Engineer: Which surface of the target does the binder cover?

Analyst: A broad face, mostly β-strands, on a YwqK family antitoxin from Salinimicrobium. The two helices of a 64-residue minibinder lie across its aromatic, aliphatic and charged side chains. All structures and effects here come from computation, not experiment.

Engineer: The target sequence is: MKRLKILLLSSLMLSGSAIMAQENDIEKVFKQKGDLIEATFYHENGQVAQKGFYKDKELHGEWVAYDQNGNKKAIGKYSEGLKTGKWFFWNEEELSEVDFENNRIASVHKWKGDEGVVSK

The starting binder is: SFSEEQIAYIVYLKQDRNIKVDLKQIKVLLKSGKVSKEEKKVLRSMRKTLKEMQRIIRKVFKAN

Computed backbone of the complex, before any changes:
């Protein structure tokens, strides 16, 4: 299997001179937001792949993942680096809920569509 | 203080480790005989998404 190592050099050479190269070369962005750092990771097509917060070198707050078409694939929260509370996963329009207790899977269930509609 | 790249790498390591823990838990539950057919579907769906998330962060940081 061949190893892929091409884009690093292209990204460096093109990031300052071509708009299309900048869009294709952005793989991650970090922004300071108060005492948090917002992390964004991108798919190869430039769409957001994952976005969330980071505090004191730990995963923190809400994190969301998307497919290459911008549809949500996962959403949930970290507390001090550990998954906690309710996490939601989408697969082919099916919504699943996984309850975490300090990174342990406590329960799982599938939403039945019309029963999963909550305005909050 | 850490550079932006060092912060990114630490975030990657934390996320990758967290996903590995999740995948291990899912494997144990799927083999346990104590989860329903519907619960197995949820766990397999979750596994698929977690593997995709892991693939993306590993690609960005070129971890083996």
């Amino acid at each position: 299997m061949k190893r892929l190592k091409i884009l690093l050099l292209s990204s460096l050479m093109l990031s300052g001179s071509a708009i299309m190269a900048q869009e294709n070369d952005i793989e991650k962005v970090f922004k300071q937001k108060g005492d948090l750092i917002e992390a964004t990771f991108y798919h190869e097509n430039g769409q957001v792949a994952q976005k969330g917060f980071y505090k004191d070198k730990e995963l923190h707050g809400e994190w969301v993942a998307y497919d290459q078409n911008g549809n949500k694939k996962a959403i949930g929260k970290y507390s001090e680096g550990l998954k906690t509370g309710k996490w939601f996963f989408w697969n082919e329009e099916e919504l699943s809920e996984v309850d975490f207790e300090n990174n342990r899977i406590a329960s799982v269930h599938k939403w039945k569509g019309d029963e999963g509609v909550v305005s909050k | 203080s850490f550079s932006e790249e060092q912060i990114a790498y630490i975030v990657y390591l934390k996320q990758d480790r967290n996903i590995k823990v999740d995948l291990k838990q899912i494997k144990v539950l799927l083999k346990s005989g104590k989860v329903s057919k519907e619960e197995k579907k949820v766990l397999r769906s979750m596994r698929k998404t977690l593997k995709e998330m892991q693939r993306i962060i590993r690609k960005v940081f070129k971890a083996n």

What happens with Glu5→Asn and Thr49→Ile in the binder?

Analyst: Predicted binding is essentially unchanged. In helix 1, Asn5 gives up the salt bridge to target Lys28. In helix 2, Ile49 keeps threonine's contacts with target Lys73 and Phe89 and adds Trp90 and Asn91. Loss and gain may cancel, or both may be minor. The start remains the running best.

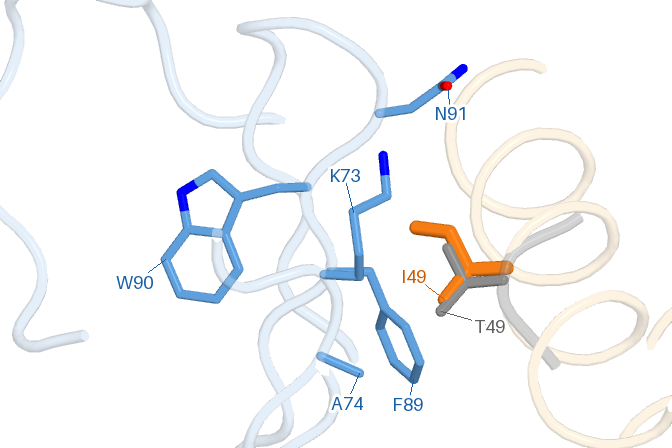
Thr49→Ile near target Lys73, Phe89, Trp90 and Asn91, with the old side chain gray, the new one orange and target residues blue. These views use one predicted model apiece and draw its polar contacts as dashes; the text counts only contacts that most of the models share.

Engineer: What about Phe2→Ala with Ile7→Leu?

Analyst: The pair has no clear effect on predicted binding. Loop residue 2 stops resting against target Lys57, and Leu7 in helix 1 keeps target Ile37 but loses Tyr54. Those contacts appear dispensable.

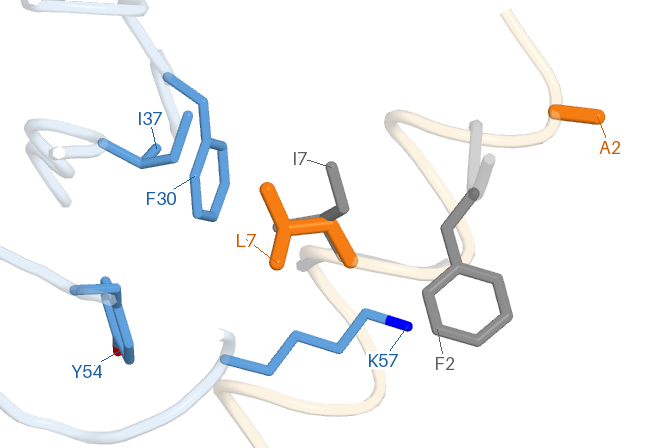
Phe2→Ala and Ile7→Leu with target Phe30, Ile37, Tyr54 and Lys57.

Engineer: And Gln25→Glu with Glu38→Lys?

Analyst: Binding is predicted to stay about level. Glu25 in helix 1 trades a hydrogen bond to the target's Asn103 backbone for a salt bridge with Arg104, plausibly an even exchange. In helix 2, Glu38 only grazes target Lys110, and Lys38 finds no lasting partner.

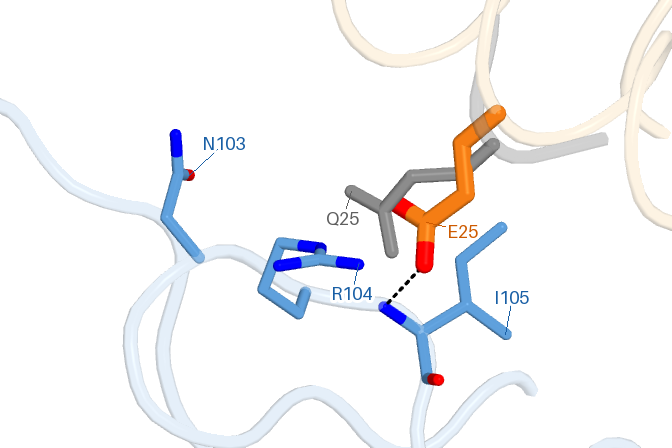
Gln25→Glu beside target Asn103, Arg104 and Ile105.

Engineer: How does Thr49→Ile fare alone?

Analyst: It is predicted to be neutral. Isoleucine meets target Lys73 and Phe89 just as threonine does, so a more hydrophobic side chain seems to add little here.

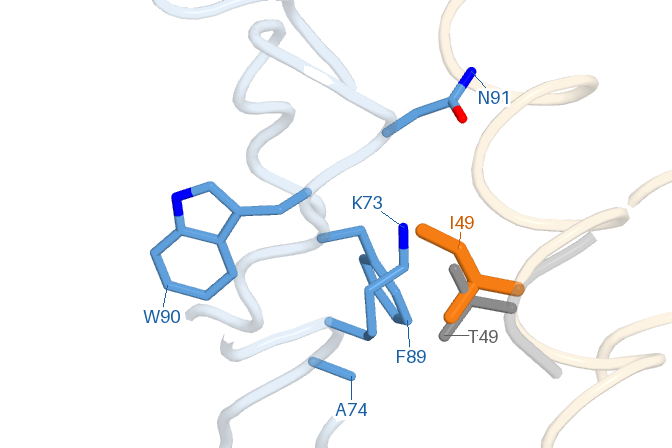
Thr49→Ile among target Lys73, Ala74, Phe89, Trp90 and Asn91.

Engineer: What does Ile26→Leu do?

Analyst: It is predicted to impair binding, so the start stays the running best. Isoleucine in helix 1 only brushes target Ile105, whereas leucine leans on it. The added contact does not explain the decline.

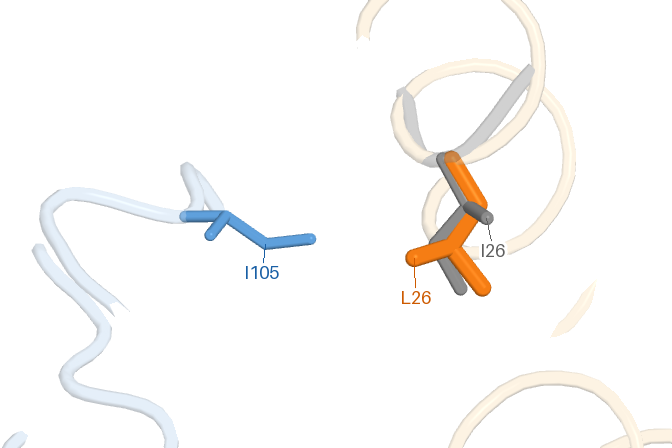
Ile26→Leu next to target Ile105.

Engineer: And Val42→Ile?

Analyst: This substitution is predicted to improve binding, and the design becomes the running best. Valine in helix 2 lies against target Val108, His109 and Lys110; isoleucine keeps these and reaches Ser96. Its extra carbon may fill spare room, though contacts also change elsewhere, including a new salt bridge from binder Arg55 to target Glu44.

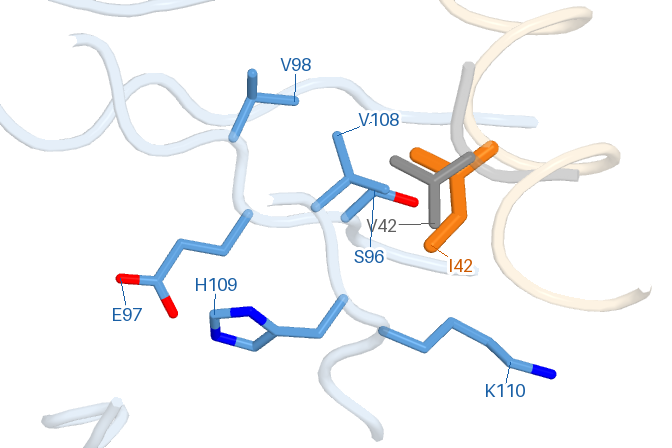
Val42→Ile with target Ser96, Val108, His109 and Lys110.

Engineer: On that background, what about Val11→Ile with Ile42→Thr?

Analyst: Together they are predicted to improve binding, giving a new running best with a shifted pose. Val11 in helix 1 touches target Tyr54, Lys57 and Leu59, while Ile11 sits among Phe41, Tyr54, Leu59 and Trp63. Thr42 keeps target Ser96 and Val108 but leaves His109 and Lys110. Better filling of the aromatic patch is a plausible cause, but neither substitution is isolated.

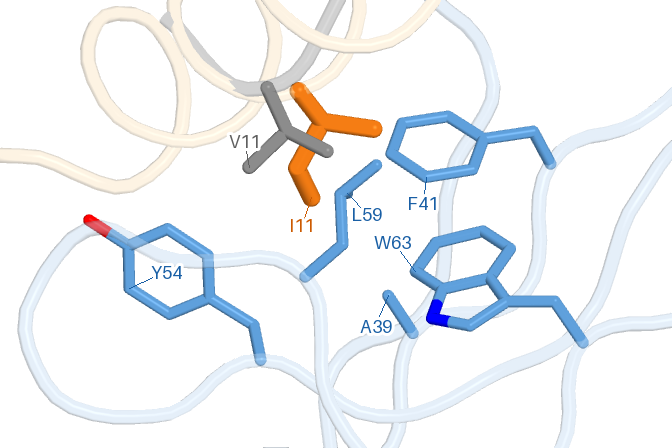
Val11→Ile among target Phe41, Tyr54, Leu59 and Trp63, with the old binder laid onto the new pose.

Engineer: What comes of Ala8→Ile with Glu39→Tyr?

Analyst: They are predicted to impair binding severely. Ala8 nestles against target Lys28 and Phe41, whereas Ile8 meets Phe30 instead. Tyr39 stays on target Val108 and adds a hydrogen bond to its backbone. The pose moves, binder Glu4 and Ile7 leave target Phe30, and the Glu5 salt bridge breaks. Extra bulk at position 8 may displace helix 1, although tyrosine could share the blame.

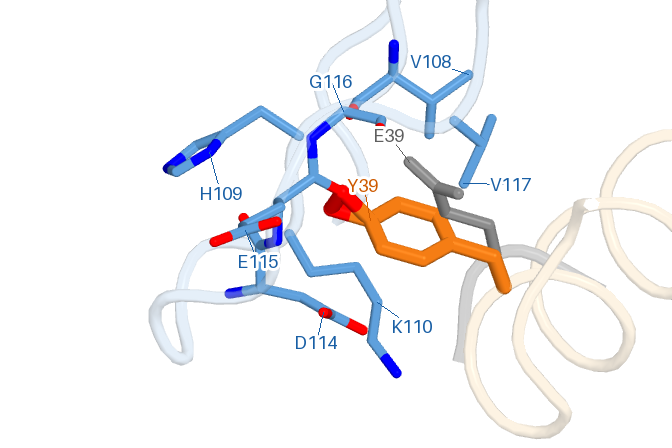
Glu39→Tyr near target Val108, His109 and Lys110, with the old binder laid onto the new pose.

Engineer: And Met53→Glu?

Analyst: The prediction is that it impairs binding. Methionine in helix 2 rests on target Ala74, while glutamate merely skims Gln50, Ala65 and Lys73. A nonpolar contact gives way to a charge with no salt bridge, which probably accounts for the cost.

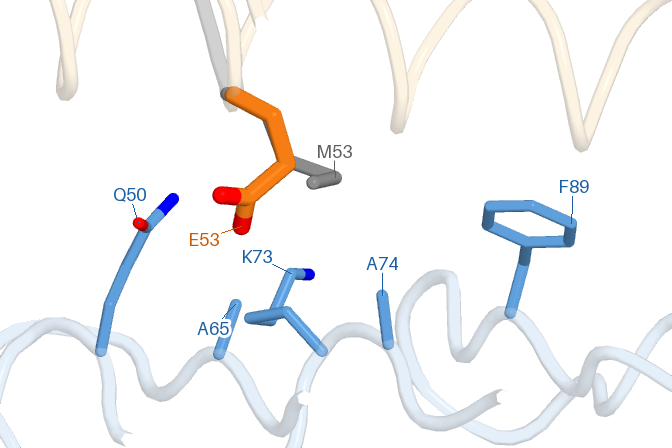
Met53→Glu with target Gln50, Ala65, Lys73 and Ala74.

Engineer: What if Lys14→Gln accompanies Met53→Glu?

Analyst: That design is also predicted to impair binding relative to the running best. Gln14 in helix 1 loses lysine's salt bridge to target Glu58 but hydrogen-bonds to the backbone of Lys57 and Leu59. Glu53 again loses target Ala74. Since it is unfavorable alone, the effect of Gln14 remains unclear.

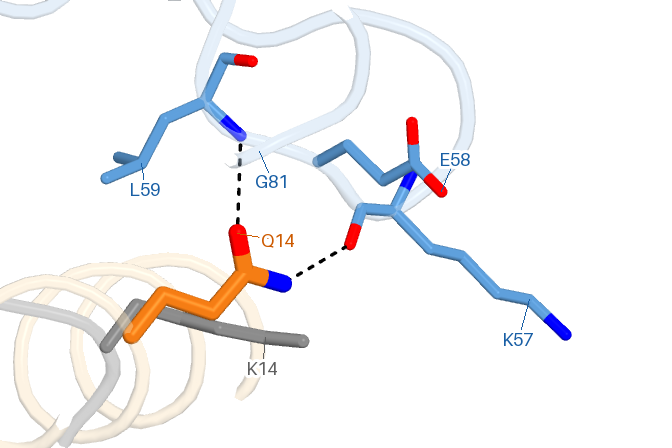
Lys14→Gln beside target Lys57, Glu58 and Leu59.

Engineer: How about Leu13→Gln with Ile26→Val?

Analyst: Predicted binding hardly moves. Neither side chain at position 13 engages the target consistently, and Val26, like isoleucine, just brushes target Ile105, so the interface is much the same.

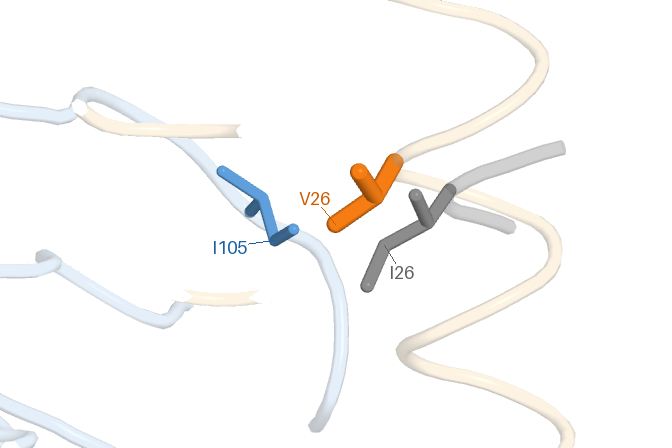
Ile26→Val next to target Ile105.

Engineer: And Thr42→Val with Val60→Ile?

Analyst: No real change in binding is predicted. Val42 regains target His109 and Lys110, while position 60 in helix 2 moves from target Ala49 to Phe41. Valine's apparent equivalence to threonine suggests that Ile11 matters to the earlier gain, though Ile60 clouds the comparison.

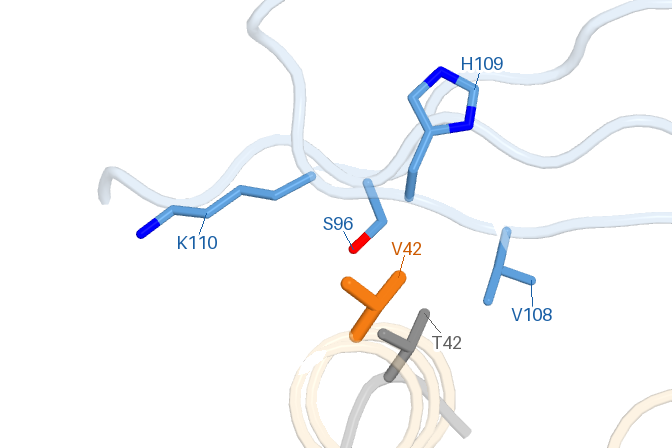
Thr42→Val with target Ser96, Val108, His109 and Lys110.

Engineer: What does Gln15→Pro do?

Analyst: It is predicted to impair binding sharply. Glutamine hydrogen-bonds to target Gln50 and lies against Leu59; proline loses the bond and scarcely reaches Tyr54 and Leu59. Lacking a backbone amide hydrogen, it may also distort helix 1. The pose shifts, and binder Glu4 and Glu5 part from target Phe30 and Lys28.

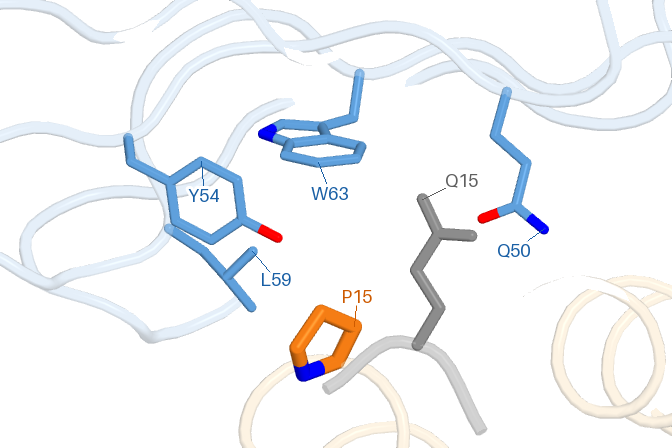
Gln15→Pro near target Gln50, Tyr54, Leu59 and Trp63.

Engineer: What about Glu4→Gln with Glu39→Asp?

Analyst: These leave predicted binding about where it is. Position 4 still touches target Phe30, and position 39 still touches Val108. Neither contact is a salt bridge, which may explain the tolerance.

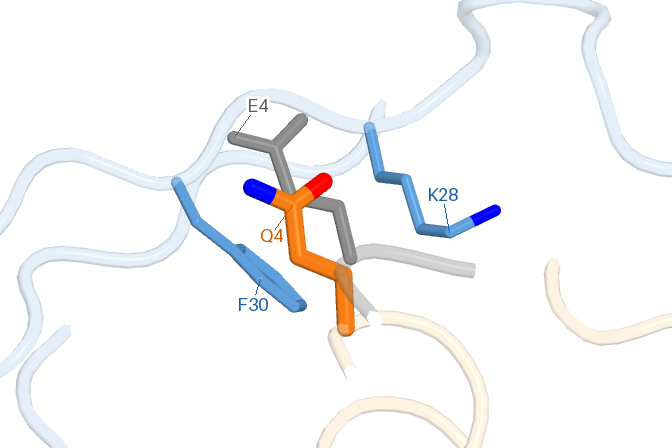
Glu4→Gln with target Lys28 and Phe30.

Engineer: And Ile10→Tyr with Ile11→Leu?

Analyst: Here the substitutions are predicted to impair binding. Tyr10 settles against target Lys57, which isoleucine only grazes. Leu11 keeps target Tyr54 and gains Phe30 but loses Phe41, Leu59 and Trp63, and the binder's Glu5 salt bridge disappears. Leucine's different branching may fit the patch less well, though Tyr10 could contribute.

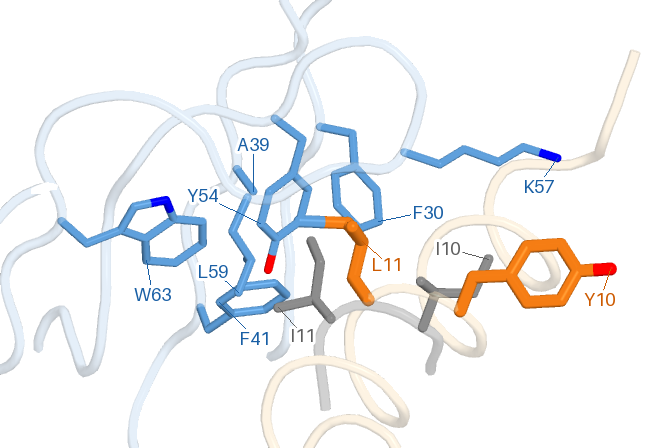
Ile10→Tyr and Ile11→Leu with target Phe30, Phe41, Tyr54, Lys57, Leu59 and Trp63.

Engineer: How do Glu4→Leu and Gln25→Glu fare?

Analyst: This combination is predicted to impair binding. Leu4 keeps the contact with target Phe30, but binder Ile7 loses it. Glu25 drops the hydrogen bond to the target's Asn103 backbone, this time without an Arg104 salt bridge in return. Either substitution could be responsible.

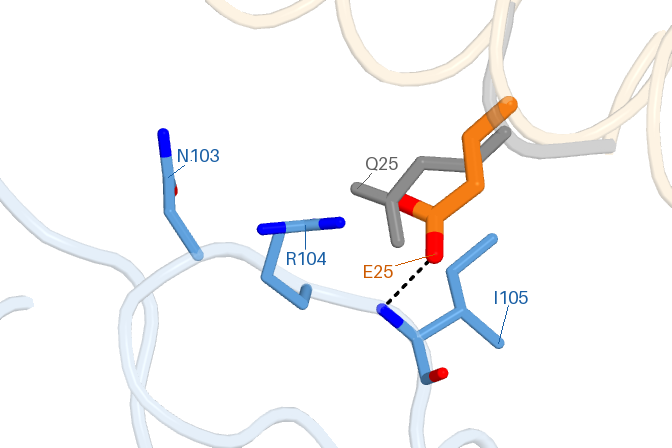
Gln25→Glu beside target Asn103, Arg104 and Ile105.

Engineer: And Glu4→Asp?

Analyst: Binding is predicted to hold steady. The shorter aspartate still reaches target Phe30, so length seems to matter little here.

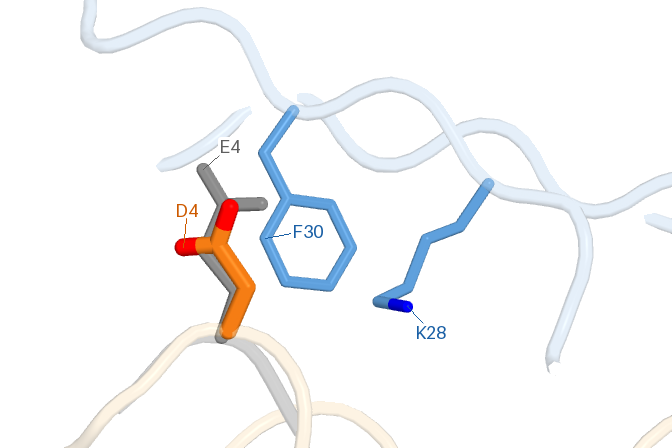
Glu4→Asp with target Lys28 and Phe30.

Engineer: Which design is best overall?

Analyst: The one carrying Val11→Ile and Val42→Thr, the latter reached through isoleucine. It is predicted to bind far better than the start, with a confidently modelled interface.

Its sequence is: SFSEEQIAYIIYLKQDRNIKVDLKQIKVLLKSGKVSKEEKKTLRSMRKTLKEMQRIIRKVFKAN

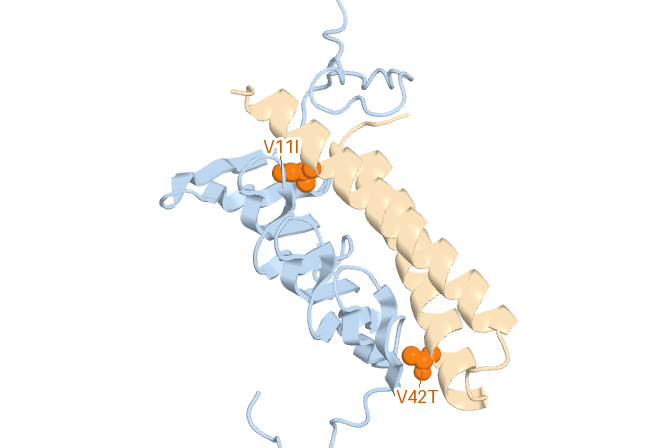
The final complex, with the target pale blue, the binder pale orange and side chains that differ from the start as orange spheres.

Engineer: So what does this target want from a binder?

Analyst: On helix 1, the predictions favor isoleucine at 11, against target Phe41, Tyr54, Leu59 and Trp63, with a small alanine at 8 and glutamine at 15 bonding to target Gln50. The best model also pairs binder Lys14 with target Glu58, Asp22 with target Lys83, and Gln25 with the target backbone, though their individual worth is unresolved.

On helix 2, they favor a β-branched side chain at 42, by target Ser96 and Val108, and methionine over glutamate at 53. Binder Met46, never varied, covers target Phe89, Val98, Phe100 and Ile105. Position 4 accepts Glu, Gln or Asp.

The predictions argue against proline at 15, glutamate at 53 and leucine at 26. Less certainly, since they appear only in pairs, they disfavor Ile8 with Tyr39, Tyr10 with Leu11, and Leu4 with Glu25.